Substitutions in a minibinder against a bacterial DUF1122 domain-containing protein

The target was a DUF1122 domain-containing protein from bacteria.

Target sequence: MRLSKTTIDDLRSRLREGTEWGEGRFYAVKVKVGRFAEEEDFVMVLEDKHILTVKLFYGREPYWKPWAELFDIDTSFFESPAEDWLYRLLSDRFDRLFVEYYTDPKTMWELKKGVPVEETRLGKKLRDLGYVRFRDWYIPEGGREGGYKIQAER

Starting 90-residue minibinder: MSRRKRRFRSEYQSILIPVDFLIEEYAEAEGLSEEEKAELDRLFKQFVRESYPVYLRLRKKLPKSDDPEEVIDELKEEAERVFERIFLGE

In silico complex, binder last:
Amino acid sequence: MRLSKTTIDDLRSRLREGTEWGEGRFYAVKVKVGRFAEEEDFVMVLEDKHILTVKLFYGREPYWKPWAELFDIDTSFFESPAEDWLYRLLSDRFDRLFVEYYTDPKTMWELKKGVPVEETRLGKKLRDLGYVRFRDWYIPEGGREGGYKIQAER
Amino acid sequence: MSRRKRRFRSEYQSILIPVDFLIEEYAEAEGLSEEEKAELDRLFKQFVRESYPVYLRLRKKLPKSDDPEEVIDELKEEAERVFERIFLGE
């Protein structure tokens, strides 16, 4: 199932409008259209500072469902108002999220200590938004560095 | 790990994610047997095994590149060829 054009256009508008973060505005600038027609990348900035990259996969018939992926994240994003705003915005539209946690020291520490994914700082935020299945995503066969993305589904 | 290298790893993971989901959703939609699911899993593992050396080679080139976006594009192109060979018989 693919996201509708209306849903996609609304999401683009909301990302570009952004939200307040302290005395600045946190908002999307378009970096590059992906090589696949069904995906789009945005850089989220606070003023001129790159905070994270959002990859949106709108879905592709017949088998790929939509998802959003957040990566290349500045540590200041975590526990900020921008974090809650972005997760809610994406959760309204995507049943699948991936969030890179490498630069989230609390979540990294919790996972190292064996805390279940859904009970970590980041996992709880996603669970509070209605996600129910959680996975610490790894690269099979080639994942010597490990994966640092929490996969959340509902 | 440097931010540029972390991003490159994330881009490689972003190539693997759609392939993994394609297999999962295809197997559910077609009602594949456990043996058929195991074969698809084997093909996915083969895809990772054959694409990972490409990722590593290009990652070594990344610090010396004048245009990191071109290295990312090359990764996607080479990974697509591996996918086509393994899953499409091309």

All structures and binding changes described here are computational predictions, not experimental observations.

The first mutant carried K76R, in binder helix 3, where the lysine lay against target R35 and near the like charge of target K55. It ranked better and became the best design so far. The arginine stayed near K55 but no longer touched R35. Elsewhere, binder P18 picked up target F36, while binder D20 lost its salt bridge to target R135 and binder F21 lost touch with target Q151. These mixed changes offered no clear explanation.

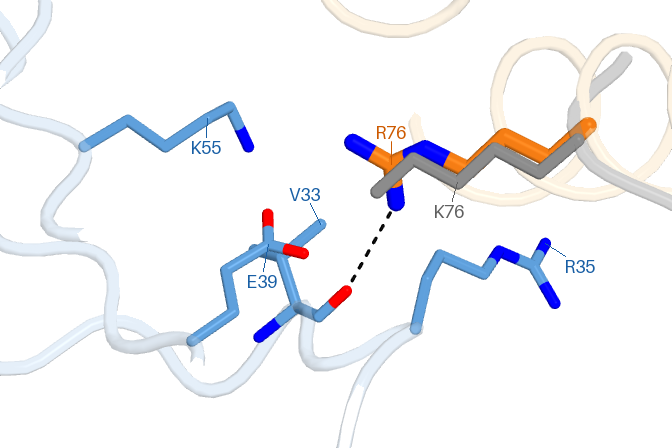
K76R with target V33, R35, E39 and K55, showing the old side chain in gray, the new one in orange and target residues in blue. In every panel, a dashed line is a polar contact in that particular model; some don't hold up in repeat predictions, and the text doesn't count them.

E24L replaced a helix 1 glutamate that only grazed target R96. Predicted binding was greatly reduced. The leucine found no lasting partner, and binder V48 lost contact with target P140. A negative charge may suit this spot near target arginines even without a firm salt bridge.

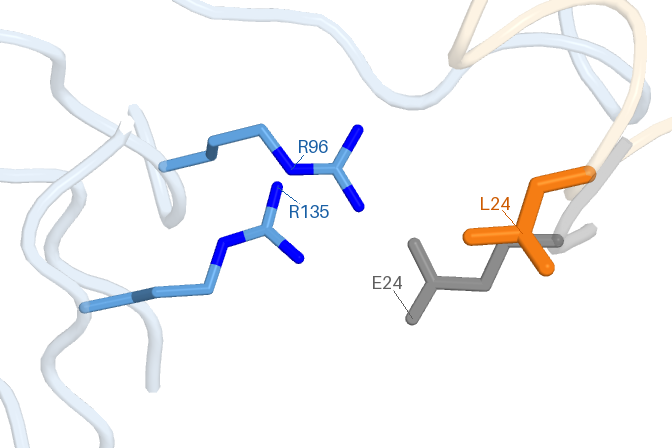
E24L with target R96 and R135.

D73Y changed a helix 3 aspartate that had no persistent target contact in the best design so far. The mutant ranked far worse, although the tyrosine reached target R35. Losing an acid beside a basic part of the target possibly cost more than the ring's contact returned.

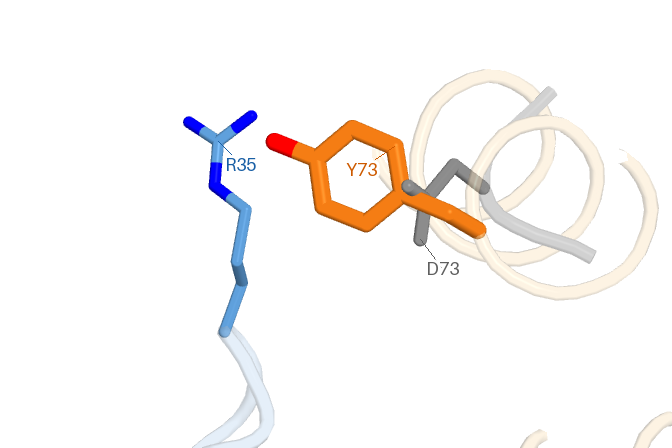
D73Y with target R35.

In helix 1, E30Y replaced a glutamate hydrogen-bonded to target Y63. This was computed to be highly unfavorable. The mutant could not be placed reliably on the target, so its contacts were unknown. The bulky ring may have been unable to reproduce the carboxylate's hydrogen bond.

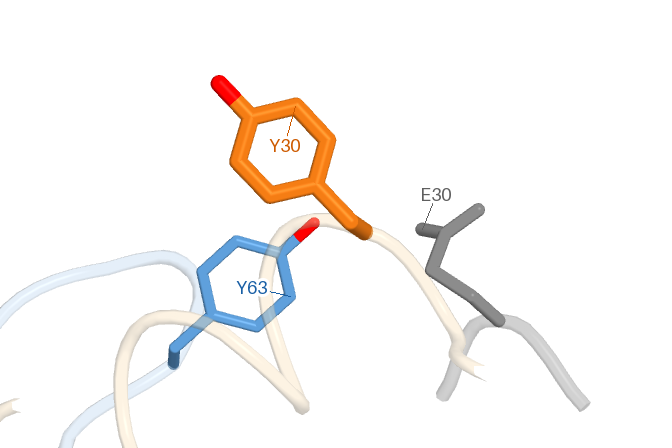
E30Y, superimposed on the earlier design, with target Y63.

F21L altered a helix 1 phenylalanine that rested on target W67, R96 and F98. Predicted binding was improved, and this mutant, which retained K76R, became the best design so far. Leucine touched the same residues, and the salt bridge from binder D20 to target R135 returned. Binder E11 was no longer close to target D41, and the contacts of binder P18 with target F36 and binder V48 with target P140 disappeared. The smaller hydrophobic side chain probably fitted this largely aromatic patch more comfortably.

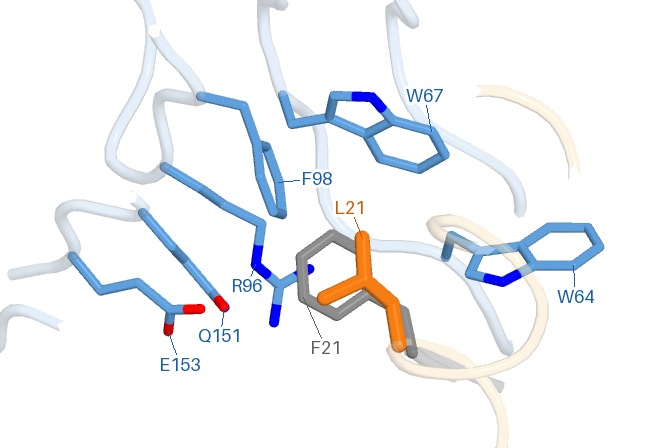
F21L with target W64, W67, R96, F98, Q151 and E153.

D20E lengthened the neighboring aspartate, which formed a salt bridge with target R135 and a hydrogen bond with target W137. Predicted binding was essentially unchanged, and D20 was kept. Glutamate made the same interactions, suggesting that the carboxylate mattered more than the length of the chain carrying it.

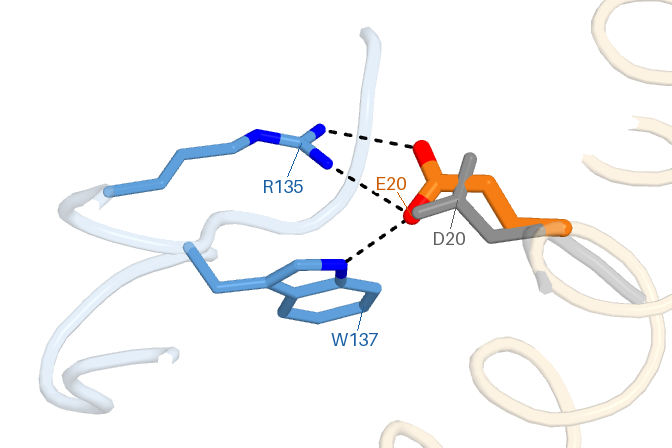
D20E with target R135 and W137.

L62F, in helix 2, replaced a leucine with no regular target contact. The mutant was a better predicted binder and, with K76R and F21L, became the best design so far. The phenylalanine did not engage the target either. Binder E11 came near target D41 again, and binder R3 stopped packing against target H50, neither of which explained the gain. An effect on the packing of the binder's own helices was one possibility.

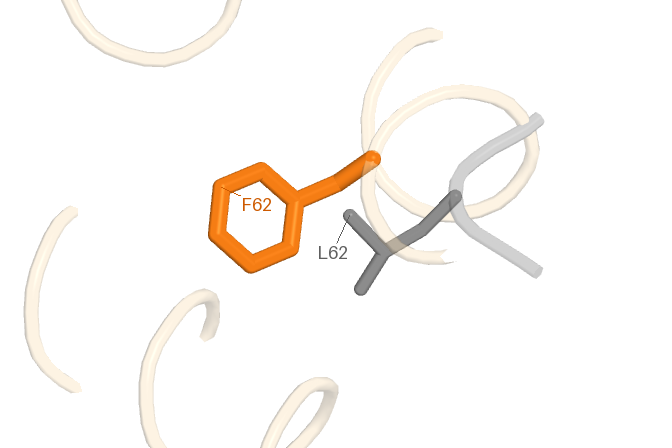
L62F, with no target residue close enough to be drawn.

L21F put phenylalanine back in place of the leucine lying on target W67, R96 and F98, this time with F62 present. It ranked far worse. The ring had the same partners as leucine, so the difference was probably one of fit, in agreement with the earlier comparison at this position.

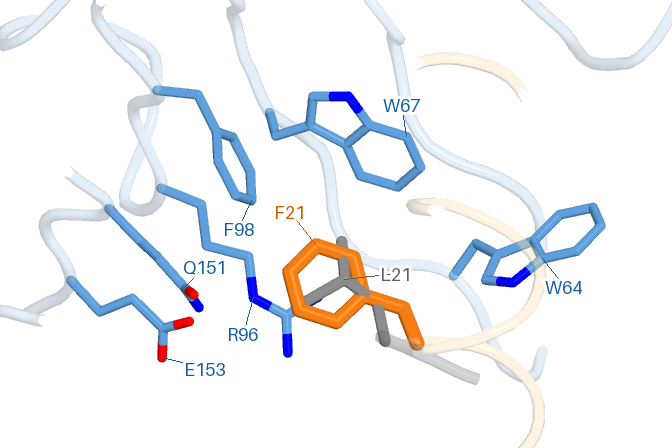
L21F with target W64, W67, R96, F98, Q151 and E153.

E80I replaced a helix 3 glutamate that was salt-bridged to target R35. The substitution was predicted to diminish binding sharply, and no dependable binding geometry emerged. Isoleucine cannot pair with arginine's charge, so the salt bridge may have helped anchor this helix.

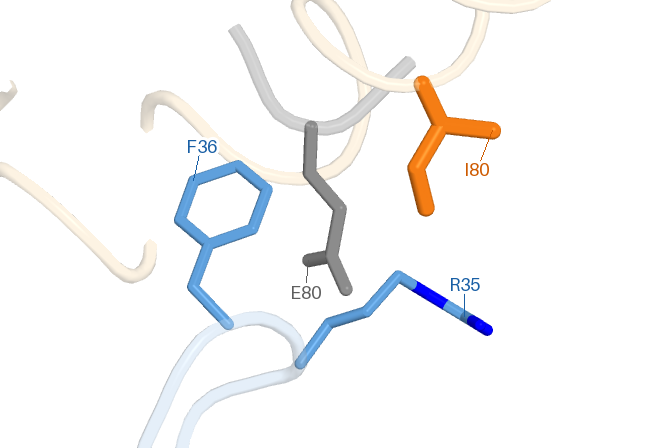
E80I, superimposed on the earlier design, with target R35 and F36.

F83V shrank a helix 3 phenylalanine that made no consistent contact with the target. The result was a much poorer predicted binder. Valine also stayed clear of the target, but the binder shifted position. Binder R3 lost its hydrogen bonds to the backbone of target H50 and D72 and its salt bridge with D72, while binder S10 gained hydrogen bonding to target K149 and binder D20 packed against target W137. The large ring may have supported the helical bundle that presents these residues.

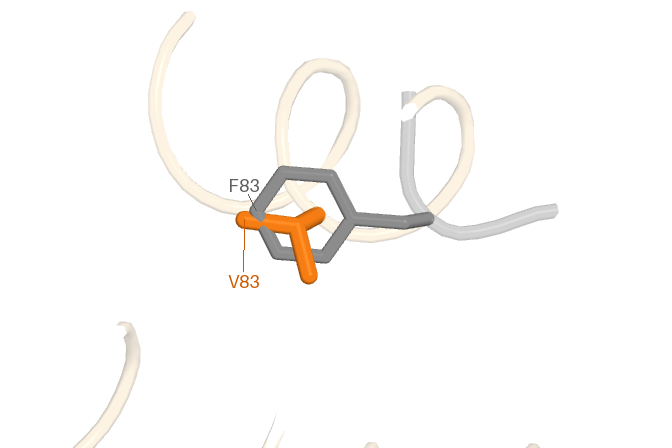
F83V, with the old binder overlaid on the new pose and no target residue close enough to be drawn.

I17G removed the side chain of a helix 1 isoleucine nestled against target W67, F98 and W137. Predicted binding fell steeply, and the binder's placement became uncertain. Glycine would leave this aromatic cluster without a hydrophobic partner, and it also tends to destabilize helices.

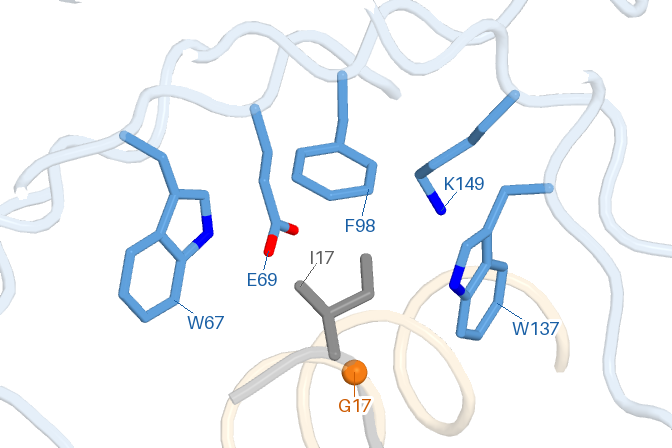
I17G, superimposed on the earlier design, with target W67, E69, F98, W137 and K149.

E11M changed a helix 1 glutamate that touched target F71 and sat near the like charge of target D41. The mutant ranked worse. Methionine kept the F71 contact and removed the apparent repulsion, so the contacts did not account for the loss. Attraction to nearby target K55, with which E11 had formed a salt bridge in the starting design, may still have mattered.

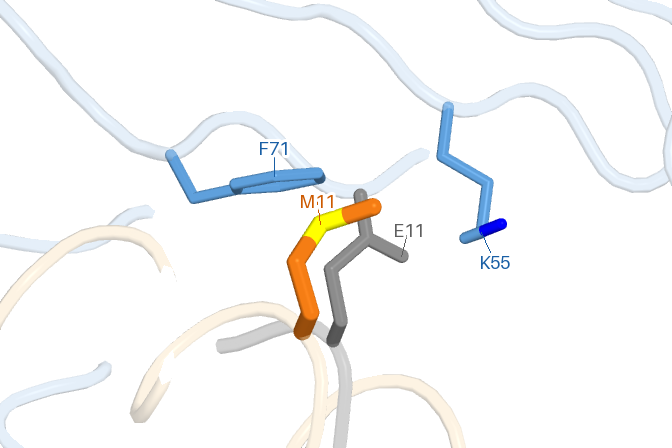
E11M with target K55 and F71.

I17F put an aromatic ring in place of the isoleucine packed against target W67, F98 and W137. It was computed to be strongly unfavorable, with no trustworthy arrangement of the complex. Together with the glycine result, this suggested a snug site that glycine left empty and phenylalanine overfilled.

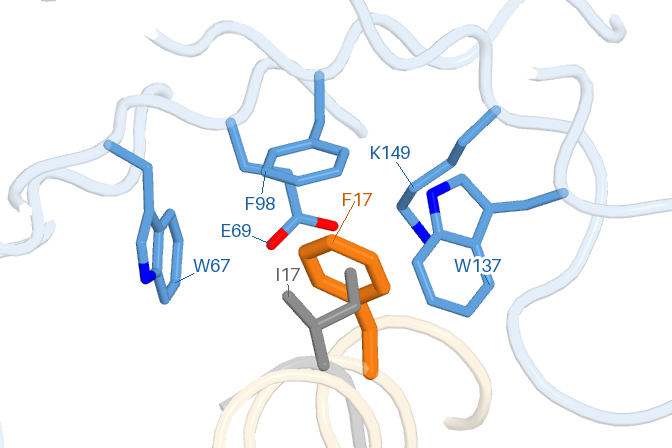
I17F with target W67, E69, F98, W137 and K149.

E84D shortened a helix 3 glutamate that lacked a stable target partner. Predicted binding was reduced. The aspartate had no partner either, but binder E80 lost its salt bridge to target R35 and binder L22 lost contact with target Y63, while binder Q13 gained packing against target K149. Aspartate is a weaker helix former and may have disturbed the turn carrying E80.

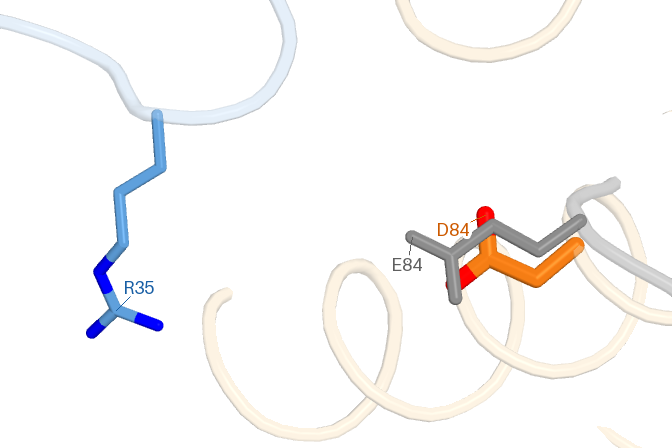
E84D with target R35.

L21K introduced a positive charge where leucine met target W67, R96 and F98. This mutant ranked far worse. The lysine kept W67 and R96, hydrogen-bonded to target Q151 and formed a salt bridge with target E153, but it lost F98 and lay near the positive charges of target R96 and R135. Repulsion and poorer hydrophobic packing probably outweighed the new polar bonds.

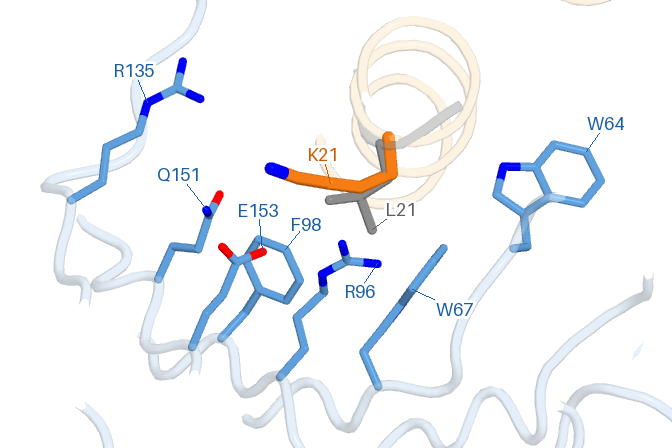
L21K with target W64, W67, R96, F98, R135, Q151 and E153.

D20F replaced the aspartate that paired with target R135 and hydrogen-bonded to target W137. It was predicted to diminish binding greatly. The ring lay against both residues without those polar bonds, and binder E24 took up a salt bridge with R135. Binder Y12, L16 and K45 lost their contacts with target I139, W137 and E141, respectively. Since glutamate had been tolerated, the site appeared to need a carboxylate, and the ring may also have pushed nearby residues off the target.

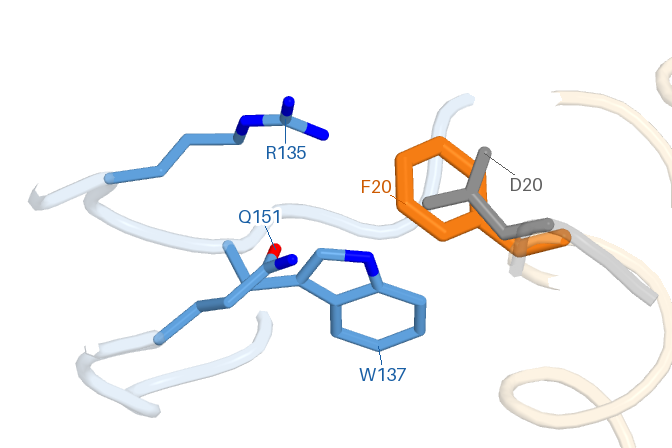
D20F with target R135, W137 and Q151.

I72N made a helix 3 position polar where the isoleucine had no sustained target contact. The mutant was a poorer predicted binder. Asparagine gained no target partner, and binder E11 lost contact with target F71. The cause may have been indirect, such as looser packing within the binder.

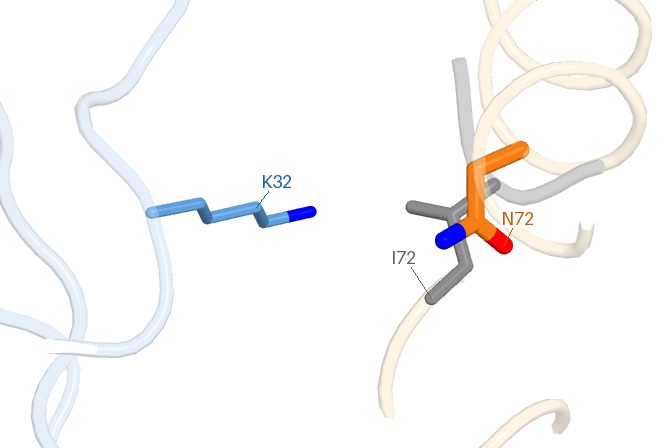
I72N with target K32.

R9S shortened a helix 1 arginine that lay against target Y148. Predicted binding was much reduced. The serine hydrogen-bonded to the backbone of target G146, but the Y148 contact was gone, as was that between binder L16 and target W137. A small polar group probably could not replace a long cationic side chain resting on an aromatic ring.

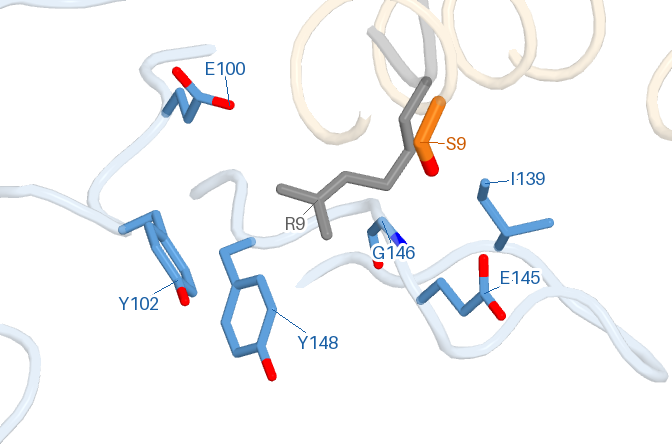
R9S with target E100, Y102, I139, E145, G146 and Y148.

The best design overall combined K76R, F21L and L62F, and it ranked far better than the starting design, with a confidently predicted interface.

Final sequence: MSRRKRRFRSEYQSILIPVDLLIEEYAEAEGLSEEEKAELDRLFKQFVRESYPVYLRLRKKFPKSDDPEEVIDELREEAERVFERIFLGE

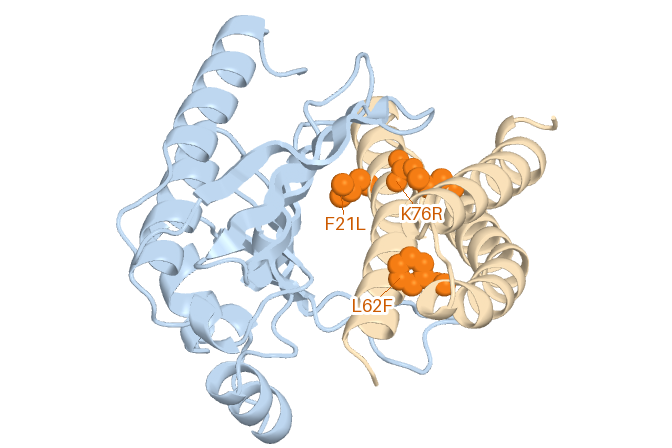
The whole final complex, with the target in pale blue, the binder in pale orange and side chains that differ from the start as orange spheres.

For this target, the predictions favored a binder whose helix 1 laid medium-sized aliphatic side chains on the aromatic surface of target W67, F98 and W137. Isoleucine was preferred at binder position 17 over glycine or phenylalanine, and leucine at 21 over phenylalanine or lysine. Around these, the predictions favored aspartate or glutamate at binder position 20 for target R135 and W137, arginine at 9 for target Y148, and glutamate at 11, 24 and 30.

Helix 3 did best with acids at binder positions 73 and 80 and arginine at 76, which in the final model formed salt bridges with target K32, R35 and E39, respectively. Away from direct contact, binder F62, I72, F83 and E84 were preferred, perhaps because they supported the fold. The changes to avoid, by these predictions, were replacing the binder's interface acids with hydrophobic residues, putting a positive charge at position 21 beside target R96 and R135, and shrinking hydrophobic side chains that likely held the bundle together.